Fitting a minibinder to the head completion/stabilization protein of Aeromonas hydrophila

The site on the Aeromonas hydrophila head completion/stabilization protein posed a problem of mixed chemistry. Its helices and an adjoining loop presented nonpolar side chains among charged and polar ones, so a binder had to cover the former without leaving the latter buried and unpaired.

The target sequence was: MFSGRDITYSDTVISNDGFWPDVAAADFEQRRATPAEQDNGAIAAALLSAVTEINGQLSAYQATQQALGHASAATVPGYPGIEGGNNGLTELYLCAVFARAKAQLLPEFATVT

The 87-residue minibinder began as: MSKKIKLEIFADYLVYKFAVALIEALDNGGSIKEGEELAKKFIKEFREYRDAIDDDDDDDDDETLRYFVRLIKPILKPFESIIEALS

The two are predicted to dock like this:
């Protein structure tokens, strides 16, 4: 029994633009092993900032895929994927967002007196 | 800020840069070889940063490199040859 750990995940979902997937804070917390002590506002802000920055960086890429007829990243073929779950492009995007958000949050976790 | 925390921040930052670069490289008809080159580039950038901020000859720095490699291995799993190079 691994009970006794008090973990509360955020219900926050960052709405995206319909091409890139919505980003769930709970998924970020689970995948990136953030500390159990959390500031849900800081997590949401970091994820929103990461999404905004990365979507900007990939805006030309997105326009090209949409012009080719792909309504969402989940329909774009050609990226090597992992068995089950999201397609390869979706996983790369989420990886970028979560890593960028964690890099922003780590200095806040390191502030200790 | 501790040296370890600085390295962890940079590791996550480089994972982000690697994932974006890989999306674009594969869109341009990129190959497994281009994915390998990107992985090697970002491993080199991590090592250069580590060496720049660490004046000590300390074997504990291998742990932060292993942390970075552990973060990128799932991205690289479809590229079996890259996984061998990182091992």
């Amino acid at each position: 029994m691994f009970s006794g750990r008090d973990i509360t995940y955020s219900d926050t979902v960052i709405s995206n633009d319909g091409f890139w997937p919505d980003v769930a804070a709970a998924d970020f917390e689970q995948r990136r092993a953030t500390p159990a002590e959390q500031d849900n506002g800081a997590i949401a802000a970091a994820l929103l900032s990461a999404v905004t920055e990365i979507n900007g960086q990939l805006s030309a890429y997105q326009a090209t895929q949409q012009a080719l007829g792909h309504a969402s990243a989940a329909t774009v073929p050609g990226y090597p994927g992992i068995e089950g779950g999201n397609n390869g492009l979706t996983e790369l995007y989420l990886c970028a967002v979560f890593a960028r958000a964690k890099a922003q949050l780590l200095p806040e976790f390191a502030t200790v007196t | 800020m501790s040296k370890k925390i600085k390295l962890e921040i940079f590791a996550d930052y480089l994972v982000y840069k690697f994932a974006v670069a890989l999306i674009e490289a594969l869109d341009n008809g990129g190959s497994i070889k281009e994915g390998e080159e990107l992985a090697k580039k970002f491993i080199k950038e991590f090592r250069e940063y580590r060496d720049a901020i660490d004046d000590d000859d300390d074997d504990d720095d291998d742990e932060t490199l292993r942390y970075f490699v552990r973060l990128i291995k799932p991205i690289l799993k479809p590229f079996e040859s890259i996984i061998e190079a990182l091992s």

All structures and outcomes were computed predictions, with nothing measured in a laboratory. Initially, binder helix 1 lay along the target helices, while helix 3 reached target C95 and P80. Each trial mutated the current lead, the best design up to that point. Mutated positions always belong to the binder.

Trial 1 changed P to A at position 78, which had touched target P80, and L to N at position 86, which had no steady partner. The variant was predicted to gain greatly in affinity and became the current lead. A78 met target G88 and L92, and N86 hydrogen-bonded to the backbone of target P77. Removing a helical proline and adding a polar contact may both have helped.

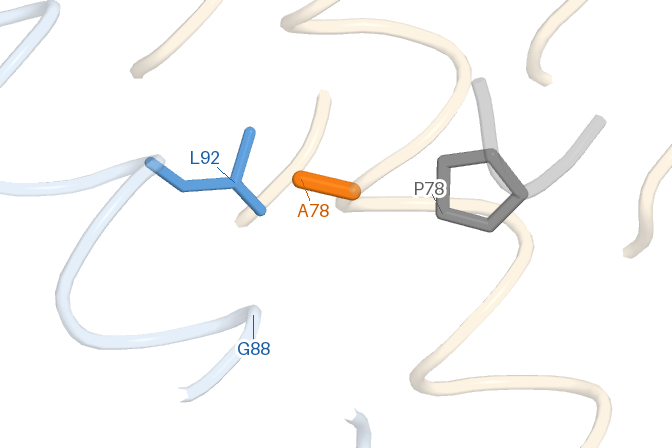
P to A at position 78 beside target G88 and L92, with the old binder overlaid on the new pose (old side chain gray, new orange, target blue). Dashes in these pictures mark polar contacts in a single prediction; the text goes by what most predictions agree on, which may be fewer bonds.

Trial 2 changed A to M at position 19 and L to V at position 26, which had rested on target A96 and Y61, respectively. The binder was expected to attach far less firmly. No reliable pose emerged, perhaps because methionine crowded a space suited to alanine.

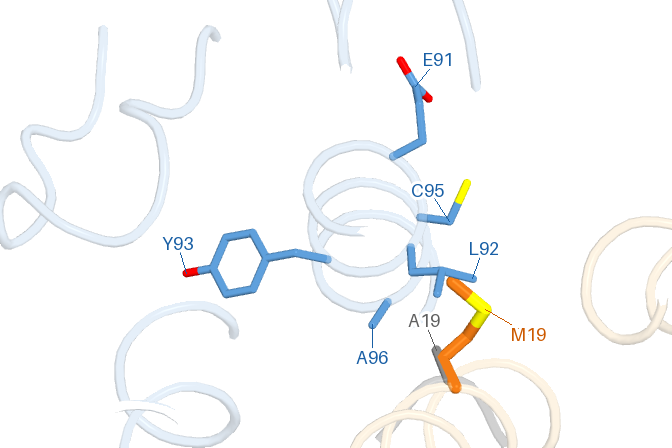
A to M at position 19, with target L92, C95 and A96.

Trial 3 changed I to L at position 9, against target L106 and P107, and V to T at position 20, against target I54. The modelled complex appeared far less stable than the current lead. L9 lost target P107 and T20 only grazed its neighbours, suggesting poorer nonpolar coverage.

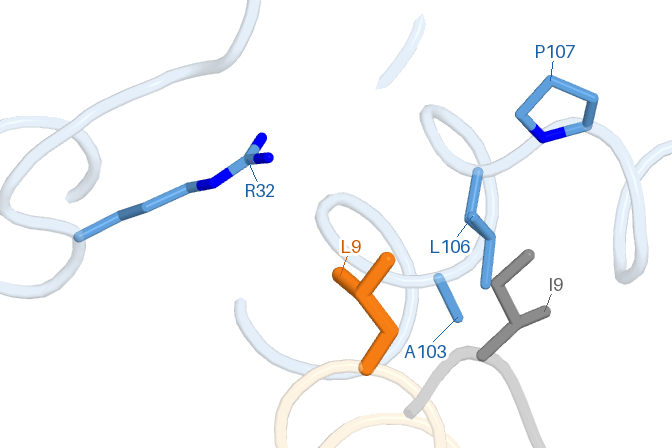
I to L at position 9, with target L106 and P107.

Trial 4 changed L to W at position 26, beside target Y61, and N to I at position 86, hydrogen-bonded to target P77. The prediction was a much worse binder. W26 lay on target G78 and Y79 instead, and I86, whose side chain cannot hydrogen-bond, had no steady partner. Either change could have been costly.

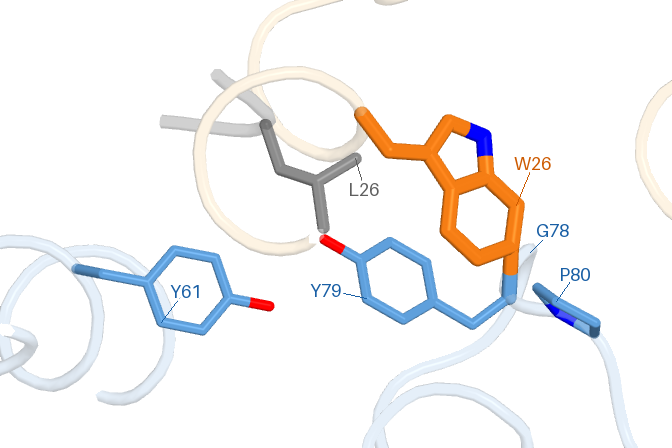
L to W at position 26, with target Y61, G78 and Y79.

Trial 5 changed Y to Q at position 16, F to V at position 79 and S to T at position 81. Y16 had hydrogen-bonded to target E53 and Q57 amid extensive packing, F79 had grazed target L92, and S81 had bonded to the backbone of target Y79. Predicted affinity fell sharply. Q16 lost target E53 and A99, and T81 lost the backbone bond, although V79 met target L92. Glutamine probably could not replace the ring's reach and bulk.

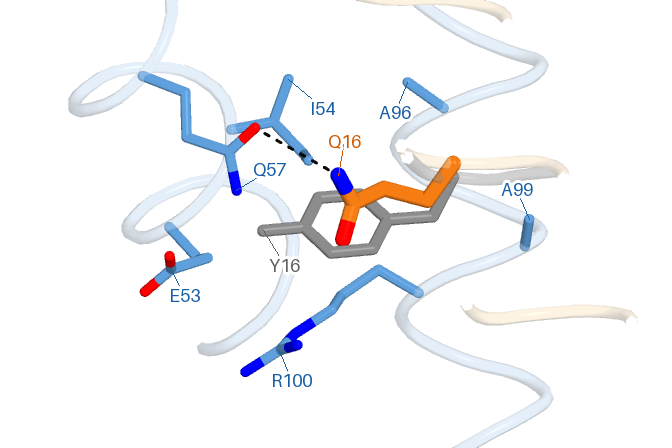
Y to Q at position 16, with target E53, Q57 and A99.

Trial 6 changed E to L at position 8, V to Y at position 15 and V to T at position 20, previously near target L106, A99 and I54, respectively. Attachment was predicted to be far weaker. Y15 added target C95, but L8 and T20 made no steady contact. Binder Y16 lost some packing, possibly disturbed by its larger neighbour.

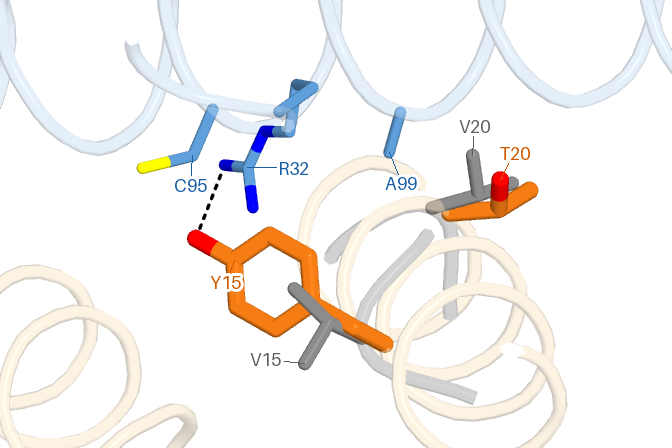
V to Y at position 15 and V to T at position 20, with target R32, C95 and A99 and the old binder overlaid on the new pose.

Trial 7 changed V to T at position 20, A to E at position 78 and A to Y at position 85. V20 had touched target I54, A78 target G88 and L92, and A85 target P77. The computed complex appeared much less stable. T20 made only glancing contacts, E78 lost target G88, and Y85 moved to target P80. Polar threonine recurred in these losses and seemed unsuitable, although it was never tested alone.

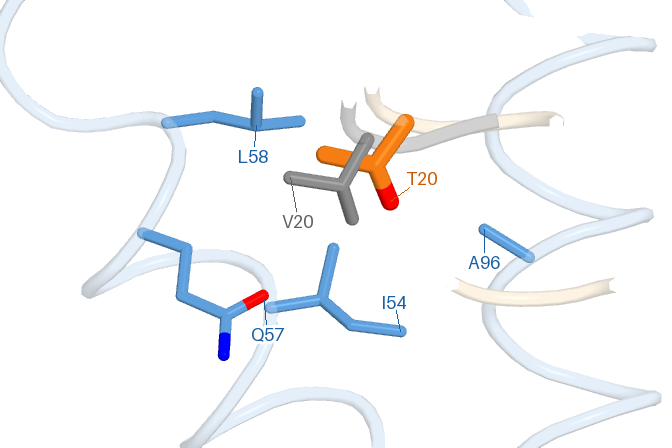
V to T at position 20, with target I54, Q57 and L58.

Trial 8 changed I to L at both position 75, against target L92 and C95, and position 82, against target G88 and L89. Binding was predicted to be essentially unchanged, and the current lead stayed. Both leucines kept those contacts, suggesting that nonpolar character mattered more than branching.

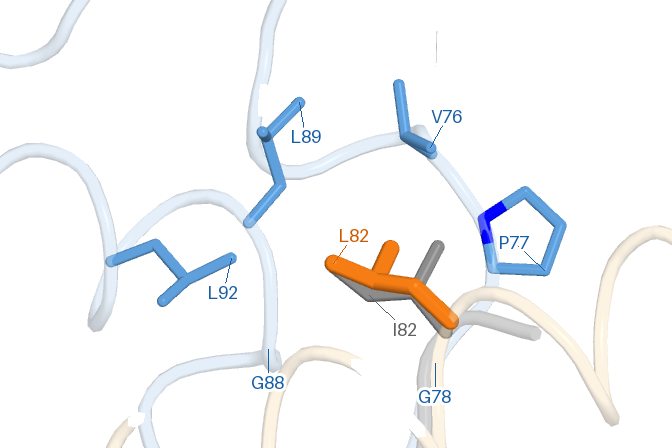
I to L at position 82, with target G88 and L89.

Trial 9 changed I to V at position 9, L to A at position 22 and I to F at position 75. I9 had covered target L106 and P107, L22 had grazed target L92, and I75 had met target L92 and C95. The variant was predicted to lose much affinity. The pose shifted, with V9 reaching target F109 and V112, A22 disengaged and F75 retaining only target C95. Redistributed bulk may have unseated the helices.

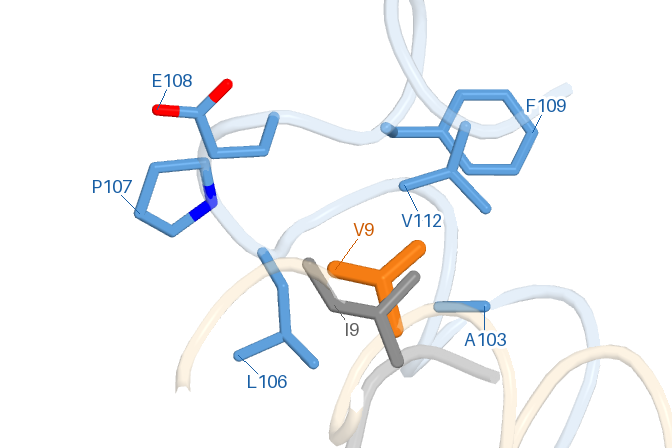
I to V at position 9, with target L106, F109 and V112.

Trial 10 changed S to Q at position 81 and N to F at position 86, which had hydrogen-bonded to the target backbone at Y79 and P77. The binder was expected to attach less firmly. Both replacements touched those partners without the bonds, a plausible cause.

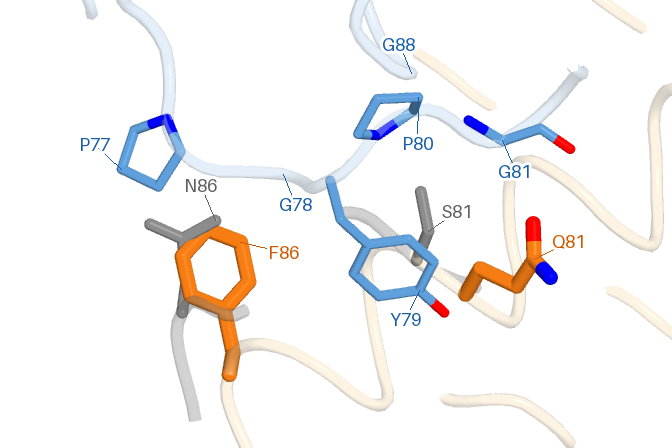
S to Q at position 81 and N to F at position 86, with target P77 and Y79.

Trial 11 changed E to D at position 8, I to R at position 23 and I to F at position 82. E8 had grazed target L106, I23 had nestled among target L58, Y61, L89 and L92, and binder I82 had met target G88 and L89. The modelled complex appeared far less stable. No dependable pose remained to interpret, but placing arginine's charge in a nonpolar pocket was a likely penalty.

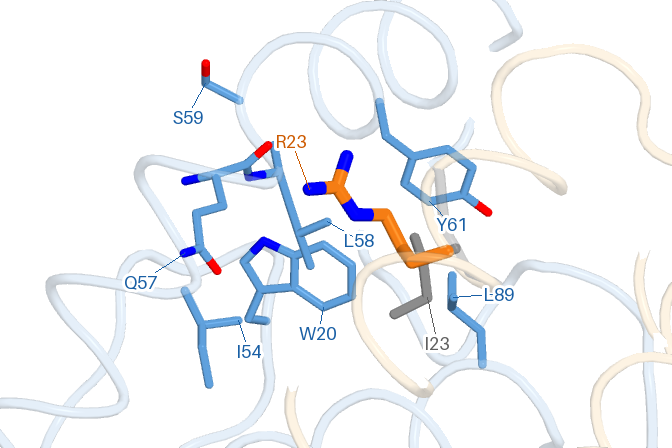
I to R at position 23, overlaid on the earlier pose, with target L58, Y61 and L89.

Trial 12 changed D to E at position 12, D to H at position 27 and P to Y at position 74. D12 had formed a salt bridge with target K102, D27 had engaged target Y61 and T64, and P74 had no steady partner. The prediction was a better binder, which became the current lead. The longer E12 paired with target R32, as binder Y67 also did through a hydrogen bond, and H27 lay against target A60 and Y61. Y74 covered target I82, E91 and C95 and hydrogen-bonded to E91. This added coverage plausibly helped, although no mutation was isolated.

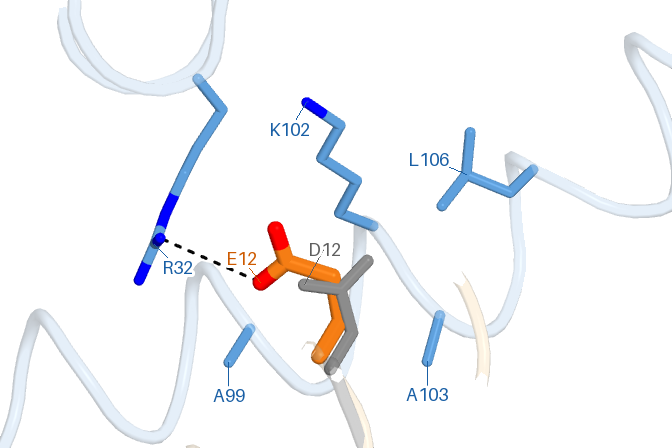
D to E at position 12, with target R32 and K102.

Trial 13 changed H to Q at position 27, against target A60 and Y61, and L to D at position 71, marginally touching target R32. The variant was predicted to keep about the same affinity and was not adopted. Q27 hydrogen-bonded to target T64. D71 formed a salt bridge with target R32 while binder Y67 lost its bond there, perhaps an even exchange.

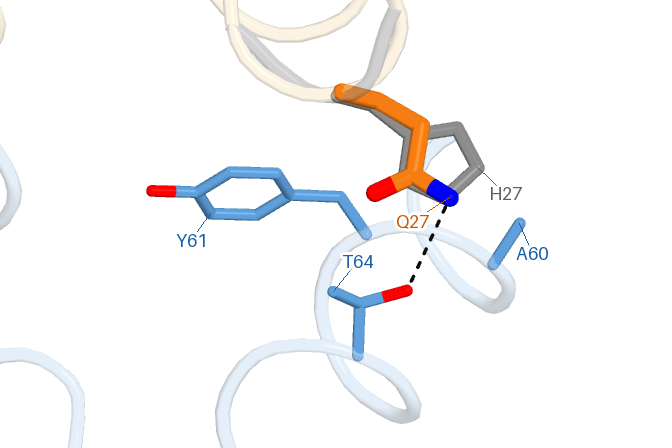
H to Q at position 27, with target A60, Y61 and T64.

Trial 14 changed I to M at position 23, in the nonpolar pocket, and L to F at position 26, against target Y61. Attachment was predicted to be less firm. M23 traded target Y61 for Y93, while F26 kept its partner. Flexible methionine may have fitted the pocket less snugly.

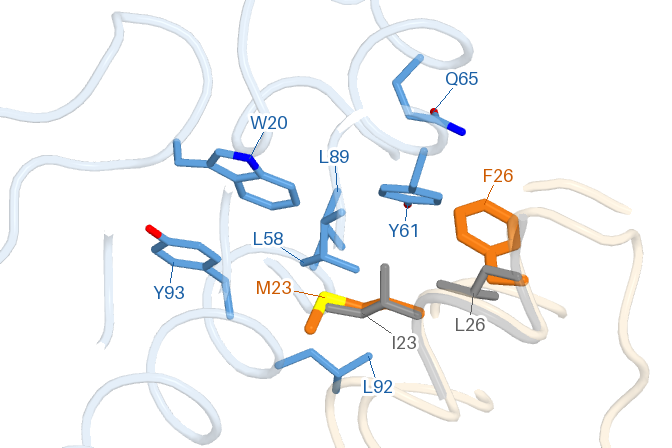
I to M at position 23 and L to F at position 26, with target L58, Y61 and Y93.

Trial 15 changed Y to I at position 13, L to P at position 26 and K to E at position 77. Y13 had grazed target A103, L26 had touched target Y61, and K77 had bonded to the backbone of target P80. The computed complex appeared much less stable. I13 settled on target A103, but P26 and E77 lost their partners. Proline may also have distorted helix 1.

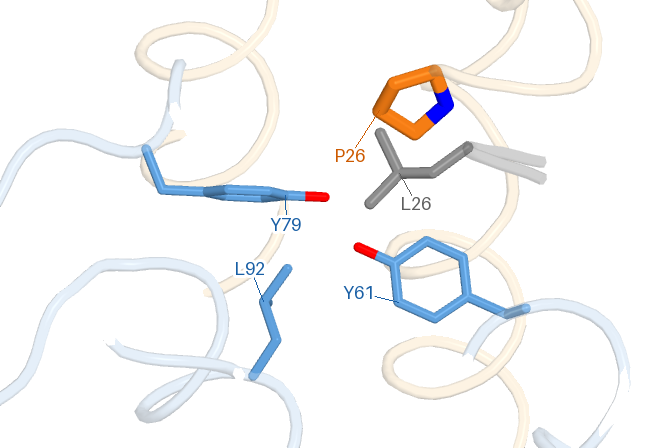
L to P at position 26, with target Y61 and Y79.

Trial 16 changed H to D at position 27, S to L at position 81 and I to V at position 82, whose target partners had included A60, Y79 and L89, respectively. No real change in binding was predicted, and the current lead stayed. D27 bonded to target T64, V82 kept its contacts, and L81 lost the backbone bond. That bond seemed dispensable, or was offset by packing gained elsewhere.

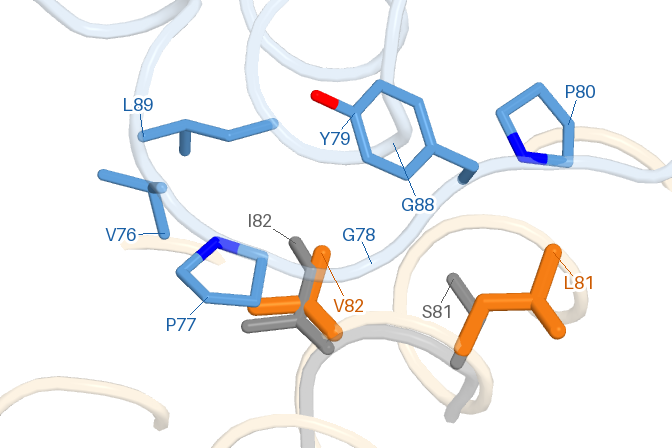
I to V at position 82 and S to L at position 81, with target Y79, G88 and L89.

Trial 17 changed E to H at position 24, lightly touching target Q57, and Y to H at position 74, against target I82, E91 and C95. Predicted affinity held roughly level, and neither mutation was kept. H24 bonded to the backbone of target Q57. H74 covered less surface but still hydrogen-bonded to target E91, which may have sufficed.

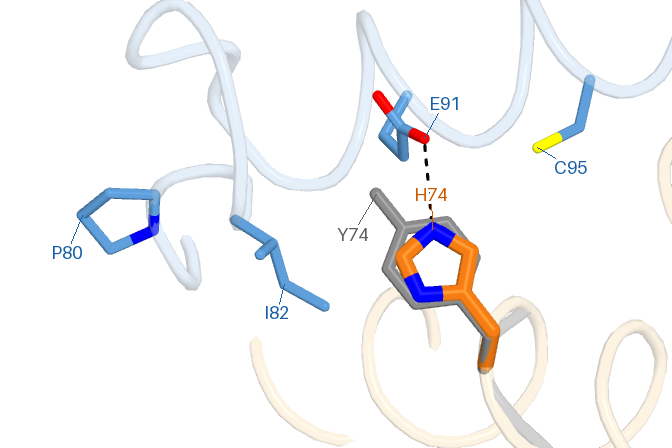
Y to H at position 74, with target I82, E91 and C95.

Trial 18 changed A to F at position 19, I to V at position 75 and I to K at position 82, whose target partners had included A96, L92 and L89, respectively. The binder was expected to attach far less firmly. In a shifted pose, F19 spread over target L92, C95 and A96, V75 disengaged, and K82 moved to target P80. Bulk at a close approach and charge at a nonpolar patch were both plausible causes.

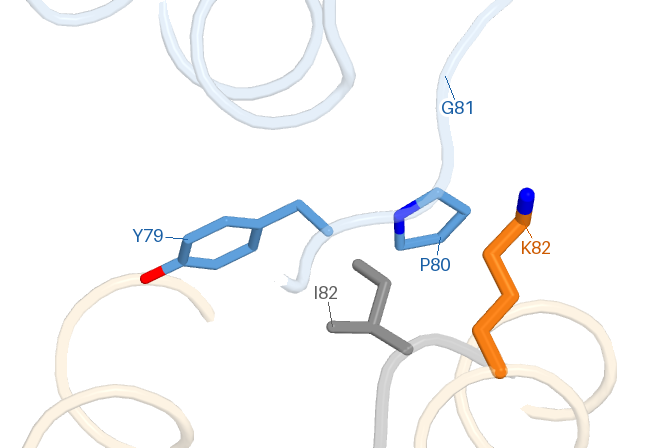
I to K at position 82, with target Y79 and P80 and the old binder overlaid on the new pose.

Trial 19 changed Y to H at position 74 and S to N at position 81, hydrogen-bonded to target E91 and the backbone of target Y79, respectively. The modelled complex appeared about as stable as the current lead, which was retained. Both bonds survived, probably explaining the tolerance.

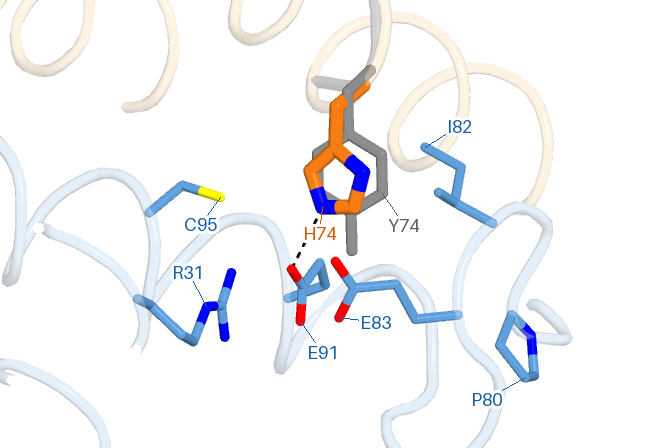
Y to H at position 74, with target I82 and E91.

The best design overall carried the mutations of trials 1 and 12 and was predicted to bind far better than the start. Its sequence was: MSKKIKLEIFAEYLVYKFAVALIEALHNGGSIKEGEELAKKFIKEFREYRDAIDDDDDDDDDETLRYFVRLIKYILKAFESIIEANS

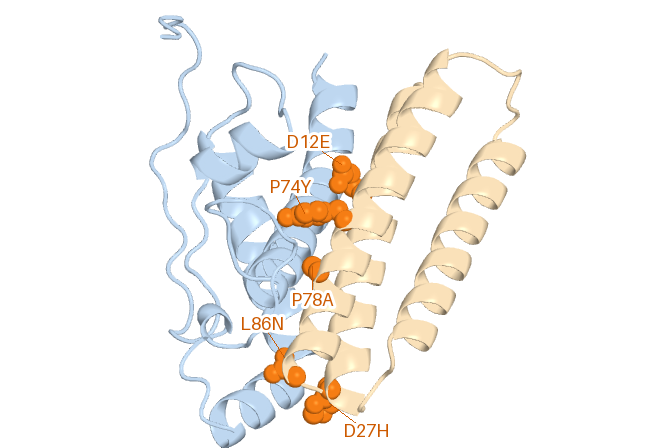
The final complex, with the target pale blue, the binder pale orange and side chains differing from the start as orange spheres.

On binder helix 1, the predictions favored I9 against target L106 and P107, an acid at position 12 near target R32 and K102, and Y16 combining ring packing with bonds to target E53 and Q57. They also favored small A19, nonpolar V20, I23 in the leucine-lined pocket and L26 beside target Y61, while position 27 accepted several polar residues. On helix 3, they favored a hydrogen-bonding ring at position 74 for target E91, aliphatic residues at 75 and 82, small A78, and N86 for the target loop backbone. The changes to avoid, inferred from combined mutations, were bulk at position 19, threonine at 20, charge at 23 or 82, proline at 26 and nonpolar replacements at 86.